Designing a nanobody against a Funneliformis phosphatidylglycerol/phosphatidylinositol transfer protein

Target sequence: MGTVYTYGSIIPPTKLQVTFSPEVPVAGQMDEVTISGKFTKDITENTELVVAFIDSNGAALADPTKLPACTGSGCSIKAGEQYTQTVEIQAPDSIPHSTDIFIVMGNSKTDVIGCAYVKL

Starting nanobody, numbered sequentially: EVQLVESGGGLVQAGGSLRLSCAASGSLYIIILMGWYRQAPGKQRVVVASITSGGSTKYSNSVKGRFTISRDNAKNTVYLQMNSLKPEDTAVYYCWLKLFLEDKYWGQGTQVTVSS

Predicted structure:
Amino acid sequence: MGTVYTYGSIIPPTKLQVTFSPEVPVAGQMDEVTISGKFTKDITENTELVVAFIDSNGAALADPTKLPACTGSGCSIKAGEQYTQTVEIQAPDSIPHSTDIFIVMGNSKTDVIGCAYVKL
Amino acid sequence: EVQLVESGGGLVQAGGSLRLSCAASGSLYIIILMGWYRQAPGKQRVVVASITSGGSTKYSNSVKGRFTISRDNAKNTVYLQMNSLKPEDTAVYYCWLKLFLEDKYWGQGTQVTVSS
């Protein structure tokens, strides 16, 4: 159920593959998100996942969830290697119609590795 | 820095059509929403239309059925097709975008004048 949109820079970021369990996040509950793909940049301990629920006016419904993209010893996924990680996120207490979920993986605003956009 | 450049405005007879374009450039992060506002002389700036990253659209009631917003994500460009134009559509049309977790950025505006 993931839809990836490329924005920003001259070279657009690579698509994230994203799945949710439960498949549709339930307001106020934890949801497991699996992010995967092969990317053109290294993923390191400094790489961050940012997940936000965005309303139809572009405003975040709650504070974004920020998590390391990978953890543990040997956390260095080289460009071209398969990446897969499952994380838990907290869905907002209210999820209005036309809410979108953005998942962005990157090292900074100018160093985005991949992103996904999911329509609810 | 983000820059928005509008084009396509001008003078048109009532019942006519215009197509506005707005190209975004600069330090673009993730564009989550793009749209158009307009400001008629002596009035507040009001929403016209918006489009999300996934293509979901919203229109003000005054333009539904006459205006169509679209976007080309590869070009970071948003369009506004304006059909069946009326004198009350006369305004400066402002492009805007919203980056992920940032405030809106605005263009300089393009004048649309609809004569009867």

All structures and binding effects here were computed, and experiments would be needed to confirm them.

1. The first variant combined I32V in CDR1 with S53A in CDR2. Binder Ile32 lay against target Gly58 and Phe102, while binder Ser53 touched target Tyr7 and Tyr117. The short version of the prediction was better binding, and this variant became the parent. Val32 additionally reached target Ile54, and Ala53 met target Phe102 and Tyr117, forming a backbone hydrogen bond to the latter. The smaller side chains may have let both loops settle closer.

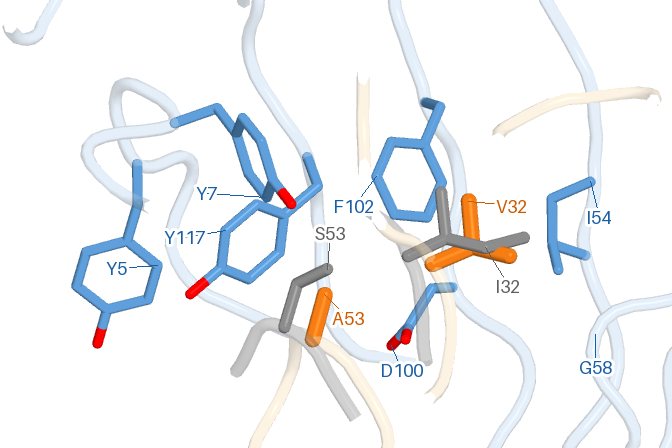
S53A and I32V are shown with target Tyr7, Ile54, Phe102 and Tyr117, with old side chains gray, new ones orange and target residues blue. Each close-up shows one of several predicted models, with close polar atoms joined by dashes; the text follows the consensus of the predictions, so the two can differ.

2. Next came I30M and, in CDR3, F100I. Binder Ile30 touched target Tyr7, Phe102, Val104 and Cys115, and binder Phe100 covered target Val50, Ala52, Ile54, Phe102 and Val104. When modeled, the pair appeared to impair binding. Met30 lost target Tyr7, and Ile100 kept only target Phe102, suggesting that isoleucine could not span this hydrophobic patch as the ring had.

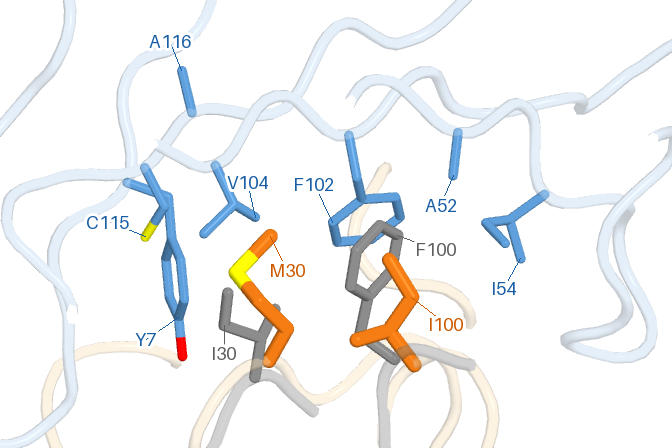
I30M and F100I are shown with target Tyr7, Ala52, Ile54, Phe102 and Val104.

3. I30V shortened the same CDR1 side chain, and L101G removed a CDR3 leucine that rested on target Pro64. Predicted affinity was lower than the parent's. Val30 retained only target Phe102, and Gly101 made no lasting contact. Binder Phe100 traded target Phe102 and Val104 for Pro64, so the leucine may have helped hold its neighbor in place.

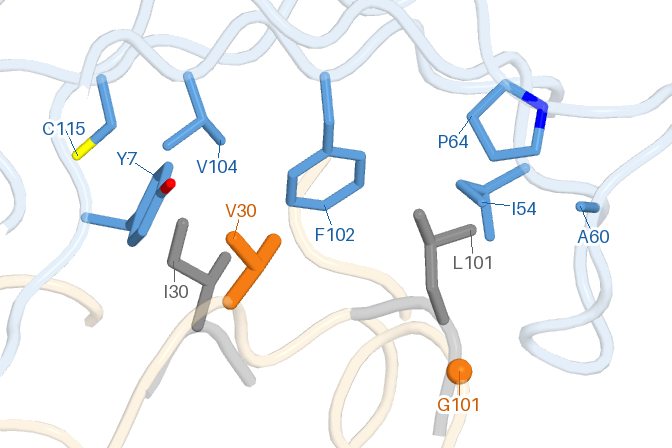
I30V and L101G are shown with target Tyr7, Pro64, Phe102 and Val104.

4. I30V was then paired with E102G, which removed a CDR3 glutamate that formed a salt bridge with target Lys109. This variant was predicted to bind better and became the parent. Val30 touched target Phe102, Val104 and Cys115 and made a backbone hydrogen bond to Ser9, while Gly102 had no steady partner. The salt bridge seemed dispensable, perhaps because exposed charges pair weakly in water. Since the preceding variant also carried I30V, the placement of the glycine separated the two outcomes.

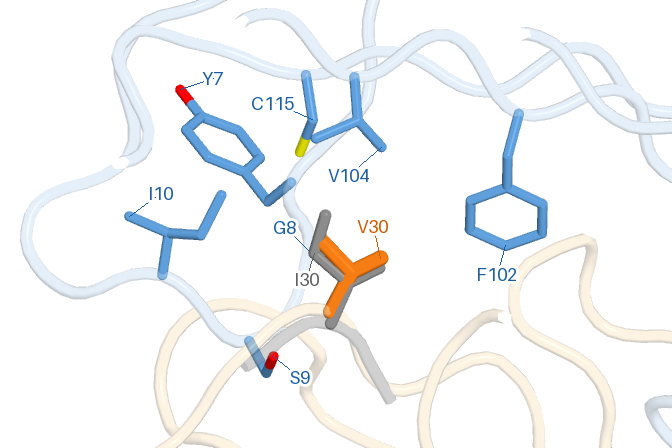
I30V is shown with target Tyr7, Ser9, Phe102, Val104 and Cys115.

5. V30I restored isoleucine beside target Phe102, Val104 and Cys115, and F100W enlarged the ring on the hydrophobic patch. In short, much worse binding was predicted. Ile30 lacked the hydrogen bond to target Ser9, and Trp100 lost target Ile54. The bulkier indole may have fitted poorly, although these modest contact losses hardly explained so large a drop.

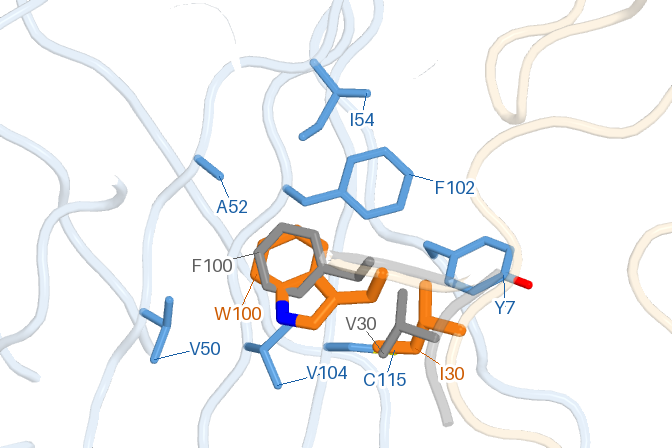
F100W and V30I are shown with target Val50, Ala52, Ile54, Phe102 and Val104.

6. V30M lengthened the side chain facing target Phe102, Val104 and Cys115. G54K replaced a CDR2 glycine whose backbone hydrogen-bonded to target Asp100. In the model, these changes appeared to impair binding severely. The binder could not be placed reliably, so no contacts were available to explain the result.

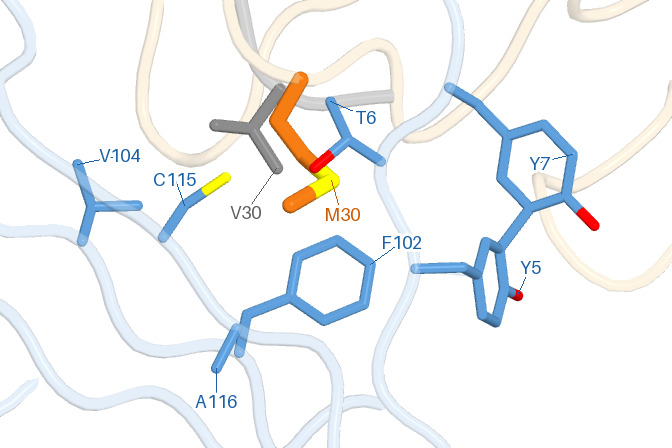
V30M is shown with target Tyr7, Phe102, Val104 and Cys115.

7. L28I altered a CDR1 leucine touching target Ser9, and G54L put a hydrophobic side chain on the glycine bonded to target Asp100. Computed affinity fell far below the parent's. Ile28 had no stable contact. Leu54 lay against target Asp100, Tyr117, Val118 and Lys119, but the backbone hydrogen bond disappeared and binder Val32 left target Ile54. The added bulk may have displaced the neighboring loops.

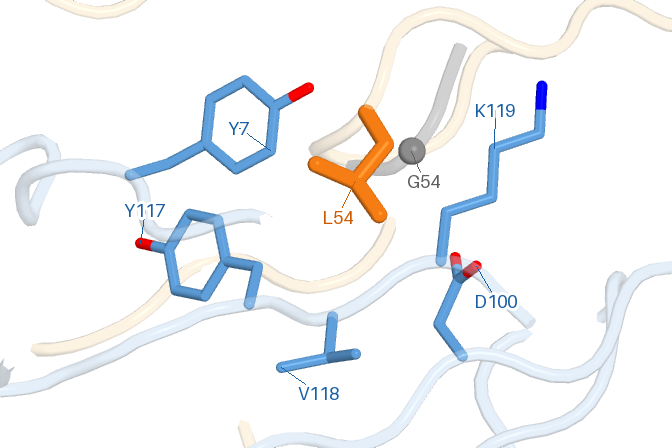
G54L is shown with target Asp100, Tyr117, Val118 and Lys119.

8. A53P replaced the alanine against target Phe102 and Tyr117, and F100Y added a hydroxyl to the ring on the hydrophobic patch. This variant was predicted to bind far worse. Tyr100 kept its packing and hydrogen-bonded to the target backbone at Val50, Ala52 and Phe102. However, the binder shifted, and backbone hydrogen bonds from positions 53 and 54 to target Tyr117 and Asp100 were lost. Proline, which is rigid and lacks an amide hydrogen, may have disrupted CDR2.

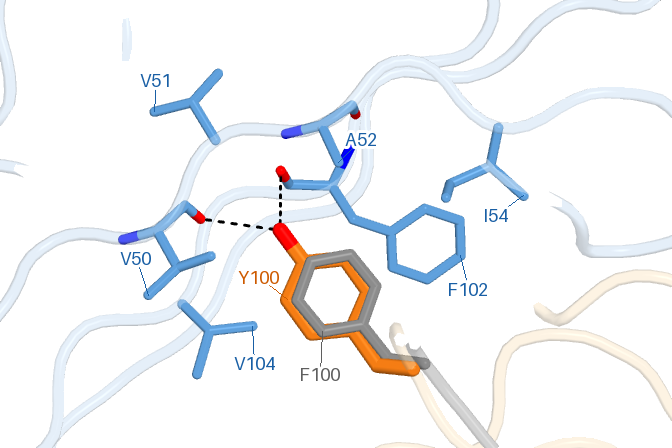
F100Y is shown with target Val50, Ala52, Ile54, Phe102 and Val104.

9. T52S and S56P both fell in CDR2, where binder Thr52 touched target Ser56 and binder Ser56 hydrogen-bonded to target Ser98. The prediction, briefly, was much weaker binding. Ser52 only grazed target Tyr117, and Pro56 lay against target Lys119 without the hydrogen bond. Binder Val32, Leu33 and Ala53 also lost interactions, suggesting a disturbance that spread into CDR1.

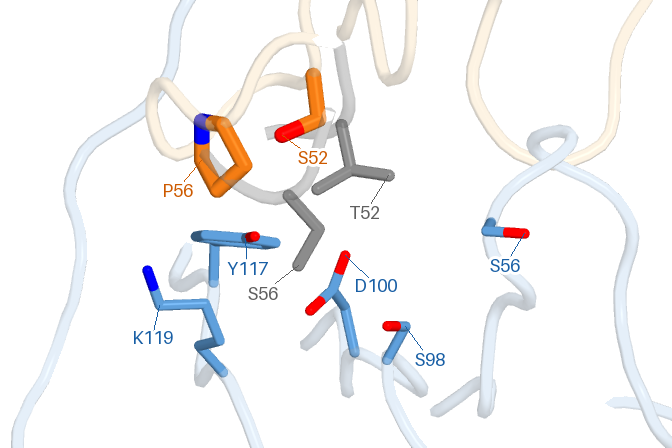
S56P and T52S are shown with target Ser56, Ser98, Tyr117 and Lys119.

10. V32I and A53S restored the starting residues at two positions that both touched target Phe102. Modeled together, they appeared to weaken binding greatly. Ile32 lost target Ile54, Ser53 lost target Phe102, and binder Gly54 no longer bonded to target Asp100. This mirrored the first variant and supported a close fit for the smaller pair, without separating their contributions.

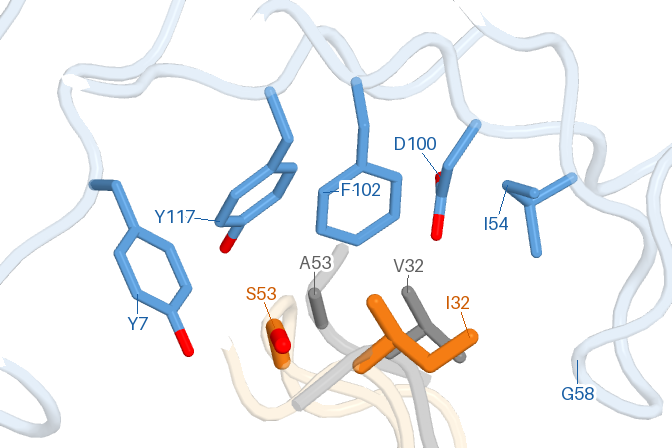
A53S and V32I are shown with target Ile54, Asp100, Phe102 and Tyr117.

11. L33M replaced a CDR1 leucine lying on target Asn57 and Gly58, and G54L again replaced the glycine bonded to target Asp100. Predicted affinity was far lower than the parent's. The binder moved, Met33 kept only target Asn57, and Leu54 met target Tyr117 and Lys119. Backbone hydrogen bonds from positions 53 and 54 vanished, again suggesting little room for a large side chain at 54.

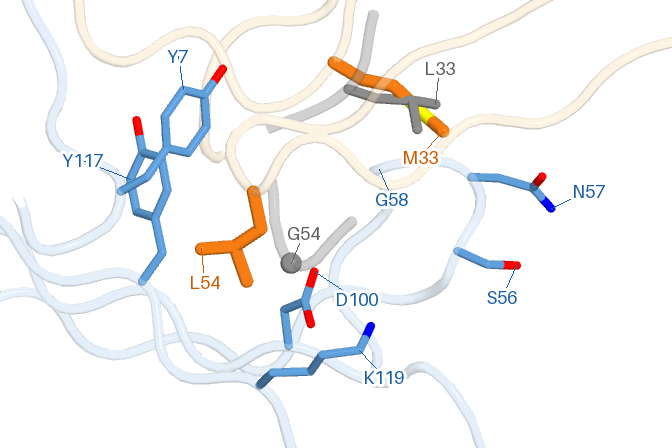
G54L and L33M are shown with target Asn57, Gly58, Asp100, Tyr117 and Lys119.

12. L28M replaced the leucine at target Ser9, and F100Y again added a hydroxyl over the hydrophobic patch. The variant was predicted to bind worse. Met28 touched target Pro13 instead, and binder Tyr29 lost target Val104 and Val112. Tyr100 kept its packing and bonded to the backbone of target Val50, but that bond may not have repaid the cost of burying a polar group.

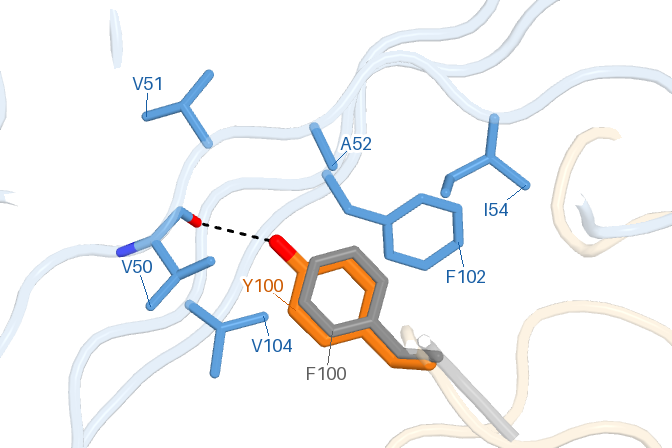
F100Y is shown with target Val50, Ala52, Ile54, Phe102 and Val104.

13. Y29L replaced a CDR1 tyrosine that touched target Val104, Lys109 and Val112 and made a backbone hydrogen bond to Ser9. V30I enlarged its neighbor beside target Phe102. In brief, better binding was predicted, and this variant became the parent. Leu29 merely brushed target Tyr7 and Ser9, but Ile30 added target Tyr7 and binder Leu28 reached target Thr110. Removing the ring may have let CDR1 seat its other residues better.

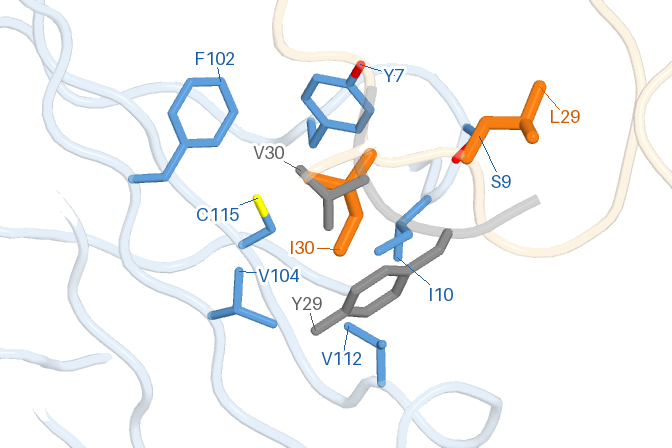
V30I and Y29L are shown with target Tyr7, Ser9, Phe102, Val104 and Val112.

14. L29F put a ring back at this lightly engaged position, and I30V shortened the side chain against target Tyr7, Phe102, Val104 and Cys115. The modeled changes appeared to impair binding. Phe29 made only glancing contacts, Val30 exchanged target Val104 for Val112, and binder Leu28 lost target Thr110. An aromatic residue at 29 may have suited the loop less well.

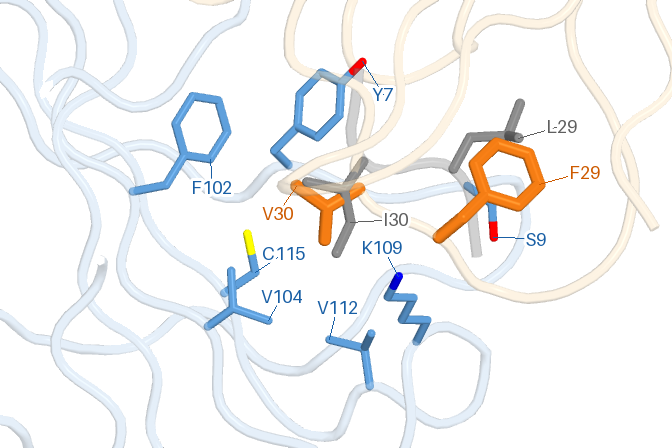
I30V and L29F are shown with target Tyr7, Ser9, Phe102, Val104 and Val112.

15. A53V enlarged the alanine whose backbone now bonded to target Asp100 and Tyr117, and S56N replaced the serine bonded to target Ser98. Computed affinity was lower than the parent's. Asn56 preserved its interaction, whereas Val53 touched target Asp100, Phe102 and Tyr117 without either hydrogen bond. Its branched side chain may have held the backbone away.

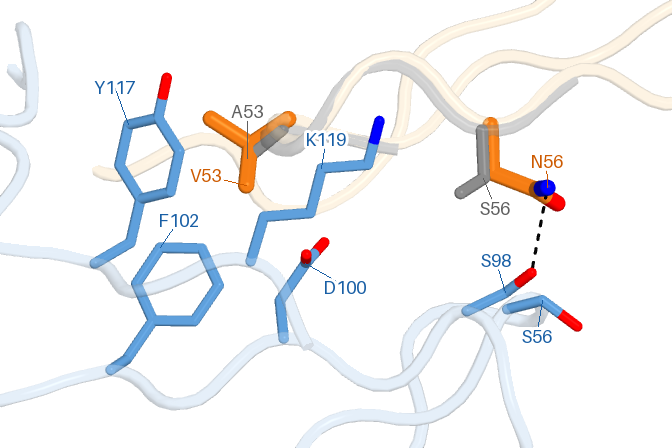
A53V and S56N are shown with target Ser98, Asp100, Phe102 and Tyr117.

16. L28H replaced the leucine now lying on target Thr110 and Val112, and I30V again trimmed the residue facing target Tyr7 and Phe102. The variant was predicted to bind about as well as the parent, which was retained. His28 hydrogen-bonded to the backbone of target Thr110 and Val112, while Val30 lost target Tyr7 and gained Val112. The effects may have been small or offsetting.

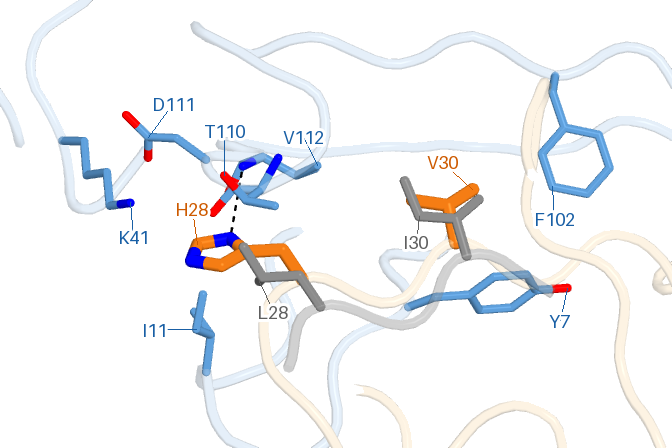
L28H and I30V are shown with target Tyr7, Phe102, Thr110, Asp111 and Val112.

17. L29M replaced the leucine that skimmed target Tyr7 and Ser9, and S56Y replaced the serine bonded to target Ser98. The short version was little predicted change, and the parent was kept. Met29 remained marginal, while Tyr56 gave up the hydrogen bond and lay against target Ser56 and Ser98. That bond therefore seemed replaceable.

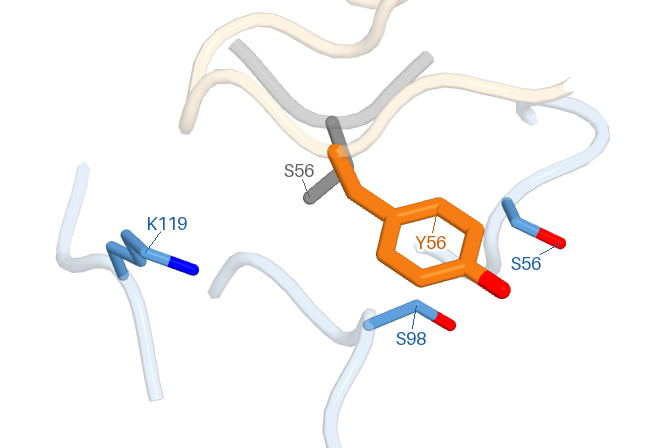
S56Y is shown with target Ser56, Ser98 and Lys119.

The best design was variant 13, which carried Y29L, I32V, S53A and E102G, with position 30 back at isoleucine. It was predicted to bind far better than the starting nanobody, and its interface was modeled with confidence.

Final sequence: EVQLVESGGGLVQAGGSLRLSCAASGSLLIIVLMGWYRQAPGKQRVVVASITAGGSTKYSNSVKGRFTISRDNAKNTVYLQMNSLKPEDTAVYYCWLKLFLGDKYWGQGTQVTVSS

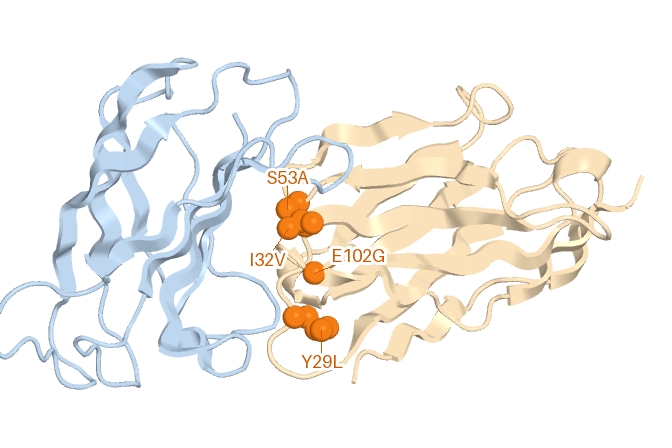
The final complex is shown with the target pale blue, the binder pale orange and the side chains that differ from the start as orange spheres.

Because changes came in pairs, the preferences at single positions remained inferences. The predictions favored a hydrophobic center around target Phe102. Binder Phe100 covered that residue along with target Val50, Ala52, Ile54 and Val104, and every variant with isoleucine, tryptophan or tyrosine there fared worse. Binder position 30 suited isoleucine or valine, with isoleucine meeting target Tyr7, Phe102, Val104 and Cys115 in the best design. Valine at 32 reached target Ile54, and leucines at 33 and 101 rested on target Asn57 and Gly58 and on Pro64, respectively.

In CDR2, the predictions favored small residues, Ala53 and Gly54, whose backbone could hydrogen-bond to target Asp100 and Tyr117. The edges were more tolerant, accepting leucine or histidine at binder position 28, leucine or methionine at 29, and serine or tyrosine at 56, and the salt bridge to target Lys109 was not needed. The changes to avoid, on these predictions, were larger side chains at binder positions 53 and 54, proline at 53 or 56, methionine at 30, glycine at 101, a ring at 29 and the tested replacements of Phe100.